The starting design is a 70-residue minibinder that lays two helices across the strands and neighbouring loops of its target, the bacterial UPF0311 protein SAMN05518683_1167.

Target sequence: MSIETKHVFDLTIYVDSPIEVGPVSAGERRIINITGGTFEGKNMRGVILPGGADYQVIRRDGVTEVVAHYSLQTTDGTPIYIVNRGYRYGPEEIINKLKQGEPVPDNSYYFKTMPTFEVSDERYAFLNRNLFVGIGTREPDCVKLKVFQVL

Starting design: SKMTDAQLERRISQVEGLVRRVRRKQRARAAAGAGGGPLARRAEADLERQNSLVQDLLAELRAQQRRNQQ

Backbone model:
């Protein structure tokens, strides 16, 4: 048996330059403020509200742990809370280019996540009771994320 | 969710900022001389779609503001 998935929506997440906190006990701490964005799928769409952030740590083994907290709002006005946790890693040359905002080839690094959601509107309640996976792409001034529901 | 008039005003201001950000991206592409090929047309259409989404939410928030006042 294999795991079945269904695409839900794509996000384009606008980000600022990282705040480099530097070495801490967990590794290299970075904070990346989220300044806005949009999301769109077949059945839901809207904007990413400013005010969230990705609280990254680059571990000593070279893996970046992402932990982003932010909010979405659908075009019908419904707010949605998202917490997105995941891992990003790849060849050192590629990771250094990503840190500097340089373009890299598609699929040249691993960036996968497990987002969770909270929403009070019953139209979107499937977000509260399903598992999701995300496929991320880091671009110079944004993060792209494709979100899939695990069936 | 029921937002106060002040909360709606702040949210409208935030979303208006997103409109400006999308417009800046569109202007930056035009200034860079983006080509007319399929990839360039797709990127342009994507920004137009993003603008549409931000405008739709803005319209909804303004409608909520009007409802709250009456």
């Amino acid at each position: 048996m294999s795991i079945e998935t269904k695409h839900v929506f794509d996000l384009t997440i606008y980000v600022d330059s990282p705040i480099e906190v530097g070495p801490v006990s967990a590794g290299e701490r970075r904070i990346i403020n989220i300044t806005g964005g949009t999301f769109e799928g077949k059945n839901m769409r809207g904007v990413i509200l400013p005010g969230g952030a990705d609280y990254q740590v680059i571990r000593r083994d070279g893996v970046t742990e992402v932990v982003a907290h932010y909010s979405l709002q659908t075009t019908d006005g419904t707010p949605i809370y998202i917490v997105n946790r995941g891992y990003r890693y790849g060849p050192e040359e590629i990771i250094n280019k990503l840190k500097q905002g340089e373009p890299v080839p598609d699929n040249s690094y691993y960036f996968k996540t497990m987002p969770t959601f909270e929403v009070s509107d019953e139209r979107y309640a499937f977000l509260n009771r399903n598992l999701f996976v995300g496929i991320g792409t880091r671009e110079p001034d944004c993060v792209k994320l494709k979100v899939f529901q695990v069936l | 969710s029921k937002m106060t008039d002040a909360q709606l005003e702040r949210r409208i201001s935030q979303v208006e900022g997103l409109v400006r950000r999308v417009r800046r991206k569109q202007r930056a592409r035009a200034a860079a001389g983006a080509g007319g090929g399929p990839l360039a047309r797709r990127a342009e259409a994507d920004l137009e779609r993003q603008n549409s989404l931000v405008q739709d939410l803005l319209a909804e928030l303004r409608a909520q503001q009007r409802r709250n006042q009456q």

All the structures and binding outcomes here come from computer prediction, not from experiment.

On the binder's first helix, Arg11 hydrogen-bonds to the target's Gln73, Leu18 lies over its Gly36 and Val47, and Lys25 pairs with its Asp141. On the second helix, Arg49 forms a salt bridge with the target's Glu40, and Gln50 hydrogen-bonds to its Tyr14. The binder's Leu53, Val54 and Leu57 make a greasy stripe across the target's Thr38, Arg45, Val47 and Thr75. Each step swaps one or more binder residues in the running best, which begins as this design.

## Step 1: Leu57

In which direction does alanine in place of Leu57 push predicted binding? Upward. Leucine touches the target's Val47, Gln73 and Thr75, while alanine keeps only Val47, and the binder's Glu60 now reaches Thr75. A smaller side chain may let the second helix settle more comfortably, and alanine also suits a helix. The variant becomes the running best.

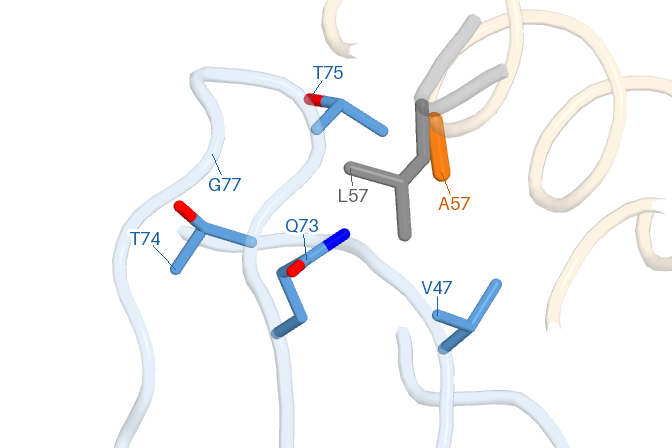
Alanine in place of Leu57 near the target's Val47, Gln73 and Thr75, with the old side chain gray, the new one orange and target residues blue. Here and below, any dashes link polar atoms that lie close in one sampled model; only those that persist from model to model count as bonds in the text.

## Step 2: Arg11, Leu18 and Val54

Will tyrosine in place of Arg11, alanine in place of Leu18 and arginine in place of Val54 let the binder engage the target more strongly? No, far less strongly, by prediction. The variant has no reliable placement, so its contacts cannot be read. The swaps remove the arginine that bonds to the target's Gln73 and alter two greasy residues covering its Val47. Any of them could be responsible, and none is kept.

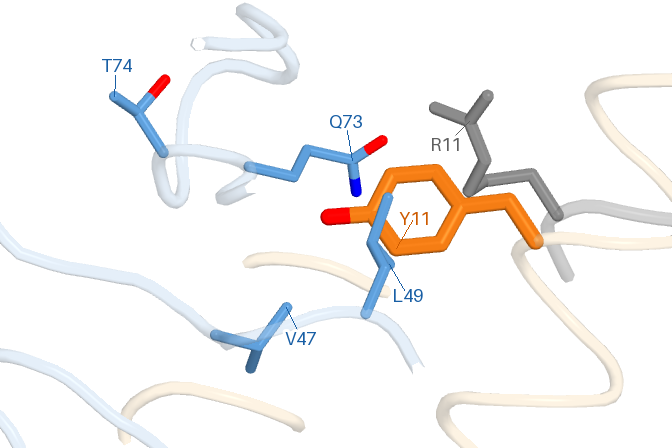
Tyrosine in place of Arg11, laid onto the earlier design's pose near the target's Leu49 and Gln73.

## Step 3: Arg21

Is proline in place of Arg21 predicted to strengthen or weaken binding? To weaken it. Arginine leans on the target's Tyr14 and hydrogen-bonds to its Thr35, whereas proline makes no lasting contact. Farther off, the binder's Asp56 and Glu60 lose their links to the target's Arg45 and Thr75, respectively. Proline lacks the backbone hydrogen a helix needs, so distortion may spread through the interface. Arg21 stays.

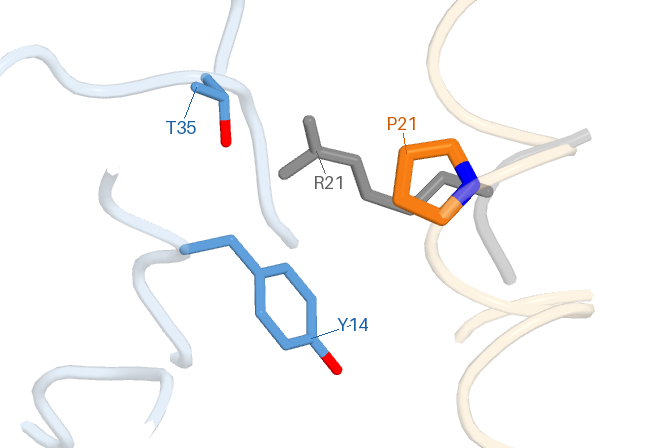
Proline in place of Arg21, with the target's Tyr14 and Thr35.

## Step 4: Arg49

Which way does histidine in place of Arg49 move computed binding? Downward. The salt bridge to the target's Glu40 becomes a hydrogen bond and a close contact, and the binder's Arg21 loses its bond to the target's Thr35. The short, stiff ring may reach Glu40 only by shifting the binder a little. The swap is dropped.

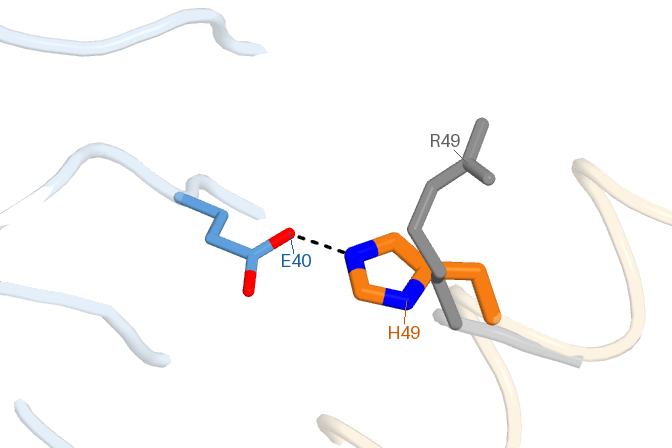
Histidine in place of Arg49, beside the target's Glu40.

## Step 5: Gln14

Will glutamate in place of Gln14 give a tighter predicted hold? No, about the same. Both side chains rest against the target's Pro50, in a loop. They are nearly identical in shape, which probably matters more than charge for this contact. The running best keeps glutamine.

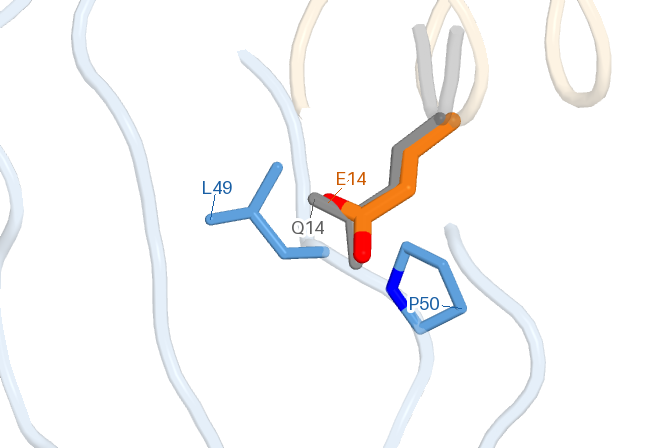
Glutamate in place of Gln14, near the target's Leu49 and Pro50.

## Step 6: Val54

Is phenylalanine in place of Val54 expected to strengthen or weaken binding? Neither; it stays about level. Valine meets only the target's Val47, while the ring also reaches its Tyr14, Gly37 and Thr38. However, the binder's Leu18 loses touch with Val47, so the gain at one position may be paid for at another. Valine remains.

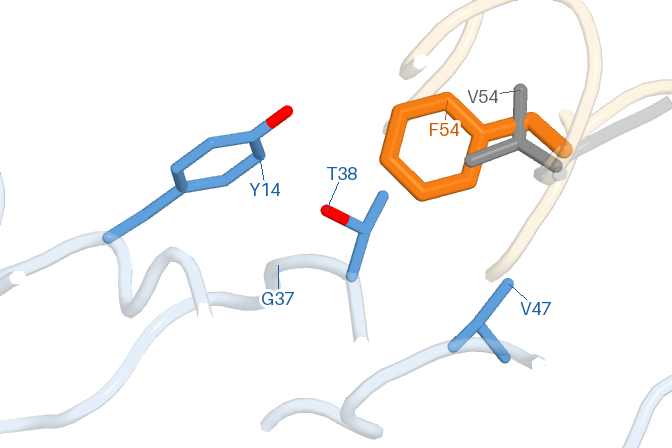
Phenylalanine in place of Val54, among the target's Tyr14, Gly37, Thr38 and Val47.

## Step 7: Arg11

In which direction does methionine in place of Arg11 push modelled binding? Downward. Methionine still lies along the target's Leu49 and Gln73, but the hydrogen bond to Gln73 is gone. It copies arginine's long, flexible stem without the charged, hydrogen-donating tip, which suggests that the tip contributes. Arginine is retained.

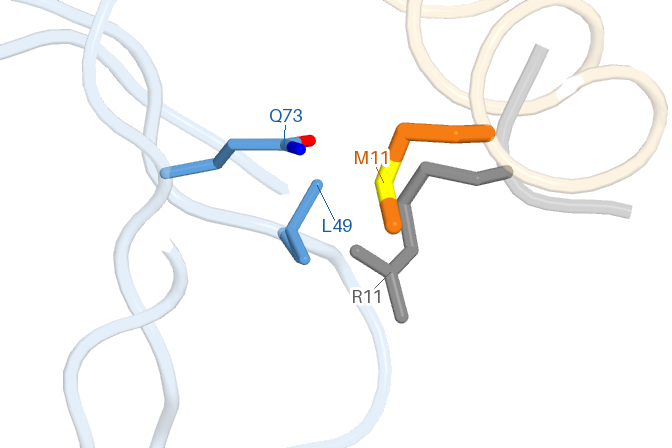
Methionine in place of Arg11, with the target's Leu49 and Gln73.

## Step 8: Leu18, Leu53 and Glu60

Will asparagine in place of Leu18, serine in place of Leu53 and lysine in place of Glu60 make the binder engage more strongly? No, the prediction is much weaker binding, with no trustworthy arrangement of the two proteins. The leucines had covered the target's Gly36, Val47, Thr38 and Arg45, and the glutamate had met its Thr75 and Asp76. Losing greasy surface on both helices is a plausible cause, though the three effects cannot be separated. All three swaps are discarded.

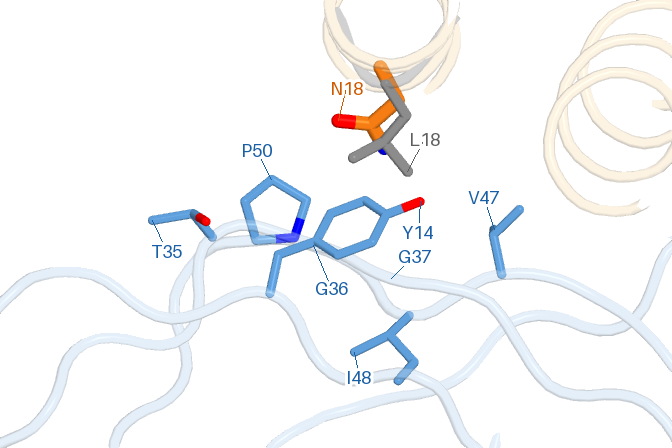
Asparagine in place of Leu18, laid onto the earlier design's pose near the target's Tyr14, Gly36 and Val47.

## Step 9: Gln50

Is isoleucine in place of Gln50 predicted to strengthen or weaken binding? To weaken it greatly. Isoleucine touches the same target residues, Thr12, Tyr14 and Thr38, but cannot hydrogen-bond to Tyr14. A new contact between the binder's Arg21 and the target's Thr35 does not make up for it. All three neighbours of position 50 carry hydroxyl groups, so a branched, greasy side chain probably suits them poorly. Glutamine stays.

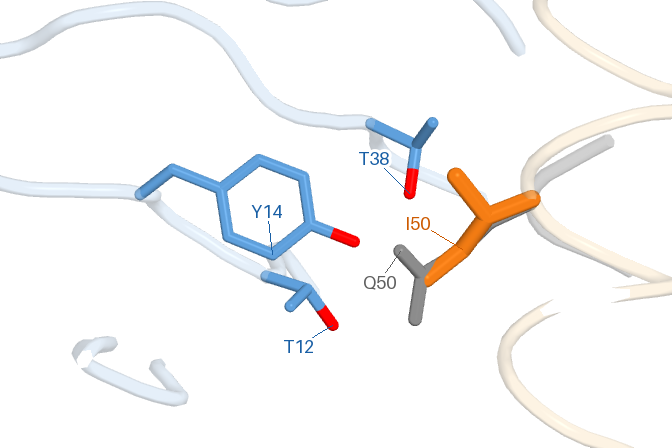
Isoleucine in place of Gln50, against the target's Thr12, Tyr14 and Thr38.

## Step 10: Glu60

Where does aspartate in place of Glu60 take predicted binding? Nowhere much. The shorter acid still meets the target's Thr75 and Asp76. With the charge and partners unchanged, this loop seems indifferent to one carbon of length. The swap is not carried forward.

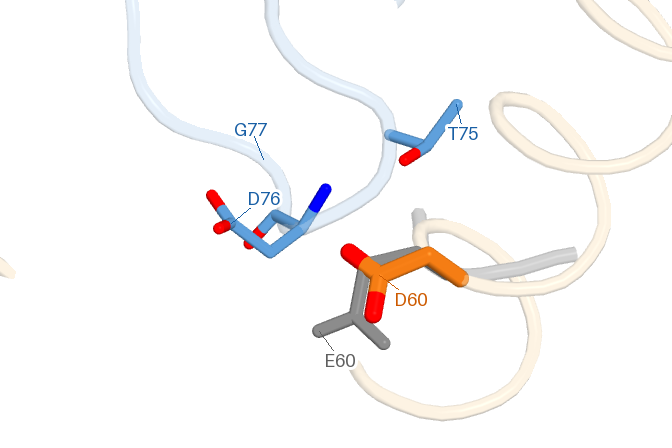
Aspartate in place of Glu60, near the target's Thr75, Asp76 and Gly77.

## Step 11: Val54

Will threonine in place of Val54 let the binder grip more firmly? No, less firmly in the model. Threonine has nearly the same shape and still touches the target's Val47, but the binder's Asp56 loses its salt bridge to the target's Arg45. Since the much larger phenylalanine is tolerated, the likely trouble is a polar hydroxyl beside a greasy partner. Valine is kept.

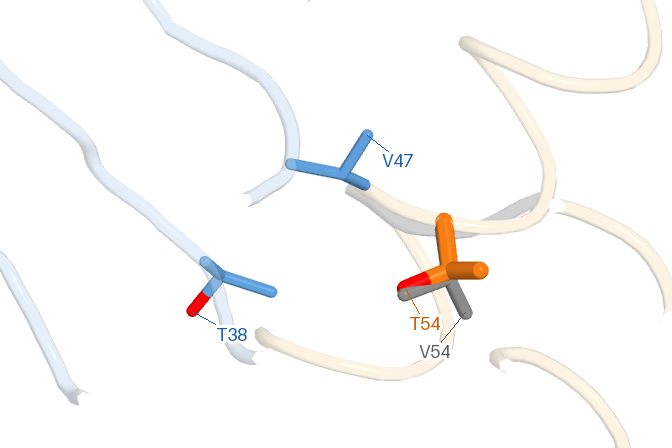
Threonine in place of Val54, with the target's Thr38 and Val47.

## Step 12: Leu53

Is isoleucine in place of Leu53 predicted to strengthen or weaken binding? To strengthen it. Leucine touches the target's Thr38 and Arg45, and isoleucine keeps both while adding its Glu40 and Gly46. Branching nearer the backbone seems to fit the same amount of hydrocarbon more snugly against these strands, where glycine leaves the surface open. This variant is the new running best.

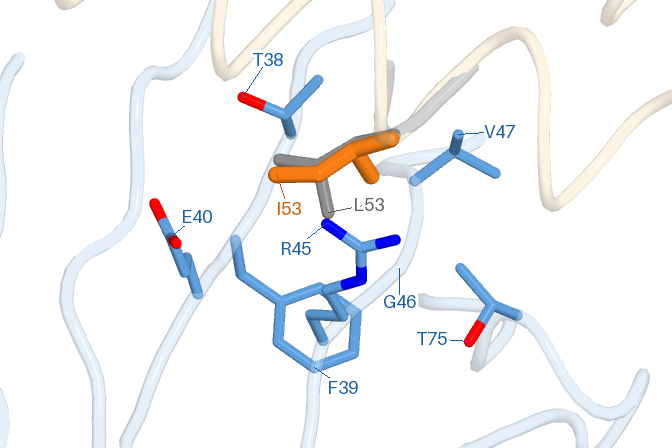
Isoleucine in place of Leu53, over the target's Thr38, Glu40, Arg45 and Gly46.

## Step 13: Arg11, Gln50 and Asp56

In which direction do lysine in place of Arg11, arginine in place of Gln50 and glutamate in place of Asp56 push computed binding? Downward. Lys11 keeps the bond to the target's Gln73. Glu56 keeps the salt bridge to the target's Arg45 and adds a hydrogen bond to its Thr75.

Arg50, however, gives up the target's Tyr14 and Thr38, touches its Thr12 and brings positive charge close to its Lys144. The binder's Asp46 loses its salt bridge to that lysine, and Ile53 loses the target's Thr38. Position 50 is the natural suspect, but it is not changed alone here. The running best stands.

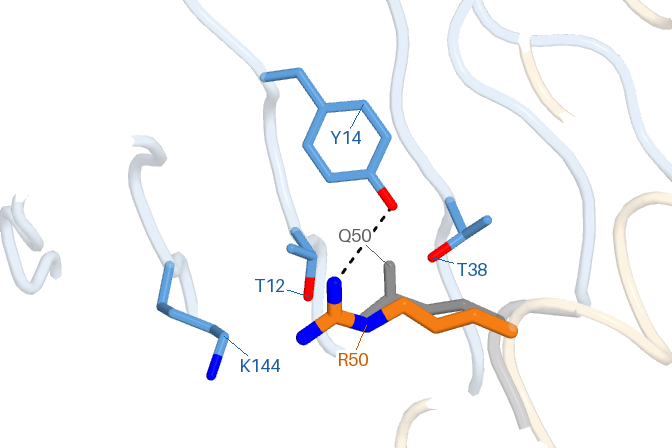
Arginine in place of Gln50, with the target's Thr12, Tyr14, Thr38 and Lys144.

## Step 14: Gln14

With Ile53 now present, will glutamate in place of Gln14 help the binder engage more strongly? No, predicted binding is about as strong as before. Either residue lies against the target's Pro50, and the added charge finds no partner. Glutamine remains.

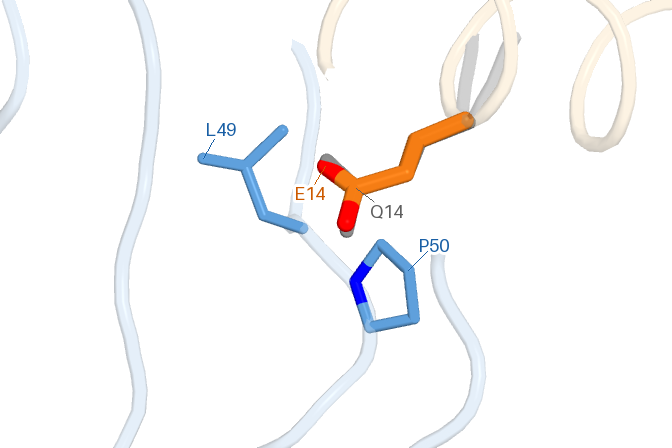
Glutamate in place of Gln14, beside the target's Leu49 and Pro50.

## Step 15: Arg21, Val22 and Glu60

Are histidine in place of Arg21, isoleucine in place of Val22 and histidine in place of Glu60 together predicted to strengthen or weaken binding? To strengthen it. His21 still leans on the target's Tyr14, though the bond to its Thr35 is lost. Ile22, like the valine before it, only grazes that tyrosine.

His60 keeps contact with the target's Asp76 and adds a hydrogen bond to its backbone, while removing a negative charge from beside that acid. This could explain the gain, but no single swap can be credited. All three enter the running best.

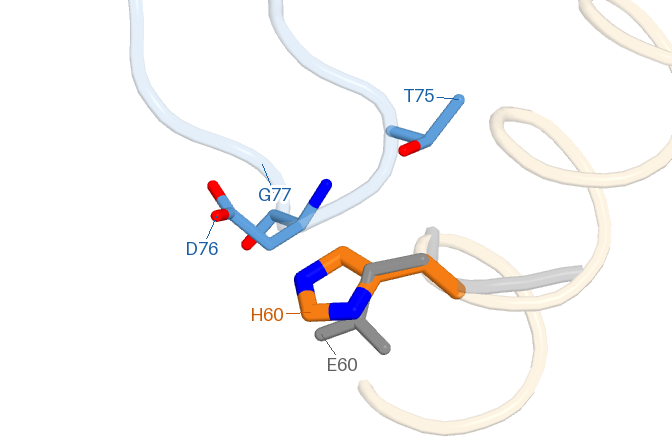
Histidine in place of Glu60, near the target's Thr75, Asp76 and Gly77.

## Step 16: Arg49

Which way does glutamine in place of Arg49 push expected binding? It stays about where it is. The salt bridge to the target's Glu40 becomes a hydrogen bond and a close contact, and the binder's Ser52 gains a hydrogen bond to the target's Arg45. The charge therefore looks dispensable here. Histidine makes the same kinds of contact with Glu40 yet fares worse, perhaps because it is stiffer or because the surrounding design differs. Arginine stays.

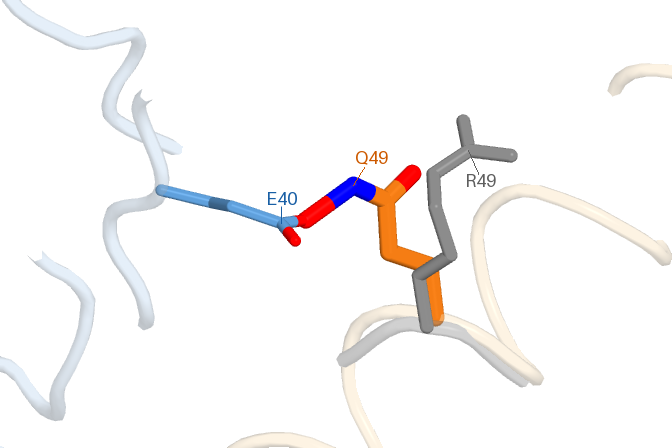
Glutamine in place of Arg49, beside the target's Glu40.

## Step 17: Ile53

Will lysine in place of Ile53 let the binder engage more strongly? No, modelled binding is far weaker, and the binder finds no dependable position. Isoleucine had sat closely against the target's Thr38, Glu40, Arg45 and Gly46. Lysine probably fills that space badly and would put positive charge near Arg45, even with Glu40 on hand. The swap is rejected.

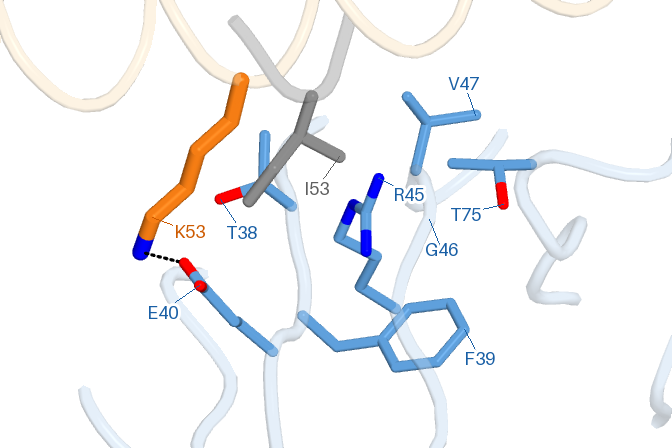
Lysine in place of Ile53, with the target's Thr38, Glu40, Arg45 and Gly46.

## Step 18: Gln50

Is asparagine in place of Gln50 predicted to strengthen or weaken binding? To weaken it. The shorter amide loses the target's Thr12, but keeps the hydrogen bond to its Tyr14 and adds one to its Thr38. The binder's Leu18 also gains contact with the target's Gly37, and Ile22 and Lys25 with its Tyr14. These contacts do not readily explain the decline. Glutamine's longer reach, or its greater ease in a helix, may matter. It is retained.

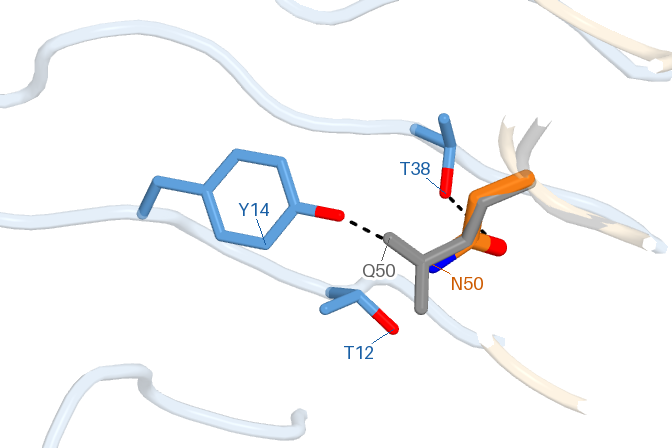
Asparagine in place of Gln50, among the target's Thr12, Tyr14 and Thr38.

## Step 19: Gln14

In which direction does glutamate in place of Gln14 push predicted binding in the present design? Neither up nor down to speak of. Contact with the target's Pro50 persists, and this spot again appears to accept amide and acid alike. The running best is unchanged.

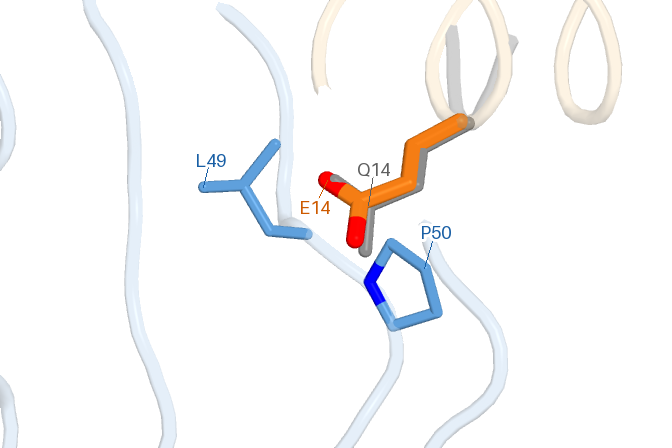
Glutamate in place of Gln14, next to the target's Leu49 and Pro50.

## The design that emerges

The best design overall is the one from step 15, carrying His21, Ile22, Ile53, Ala57 and His60. It is predicted to bind far better than the start, and its interface is modelled with confidence.

Final design: SKMTDAQLERRISQVEGLVRHIRRKQRARAAAGAGGGPLARRAEADLERQNSIVQDALAHLRAQQRRNQQ

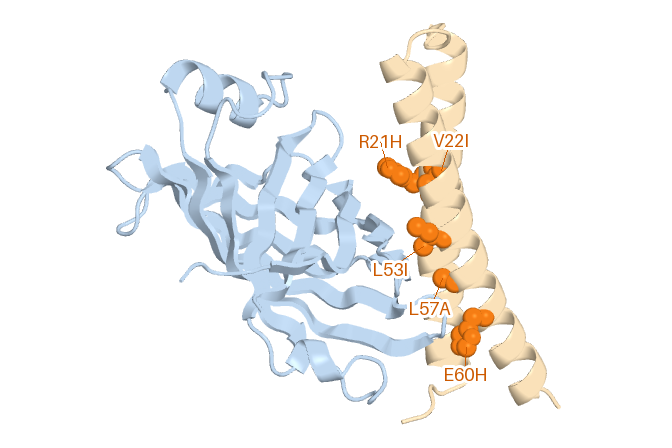
The whole final complex, with the target pale blue, the binder pale orange and the side chains that differ from the start as orange spheres.

## What does this target want from a binder?

The predictions favor a closely fitted, greasy centre on the binder's second helix: isoleucine at 53 over the target's Thr38 and Gly46, a nonpolar residue at 54 against its Val47, and a small alanine at 57. Leu18 completes this patch from the first helix, although it is only ever swapped in combination.

Around that centre, they favor well-placed polar groups. Glutamine at 50 bonds to the target's Tyr14 and outdoes both isoleucine and asparagine. Arginine at 11 bonds to the target's Gln73, and either arginine or glutamine serves at 49, opposite its Glu40. The binder's Lys25, Asp46 and Asp56 pair with the target's Asp141, Lys144 and Arg45, respectively, though their separate worth is untested. Histidines at 21 and 60 are favored as a package with Ile22, while position 14 takes glutamine or glutamate.

The predictions argue against lysine at 53, threonine at 54, methionine at 11, histidine at 49, proline at 21 and, less certainly, positive charge near the target's Lys144. Fit and matching chemistry appear to count for more than simply touching more of the target.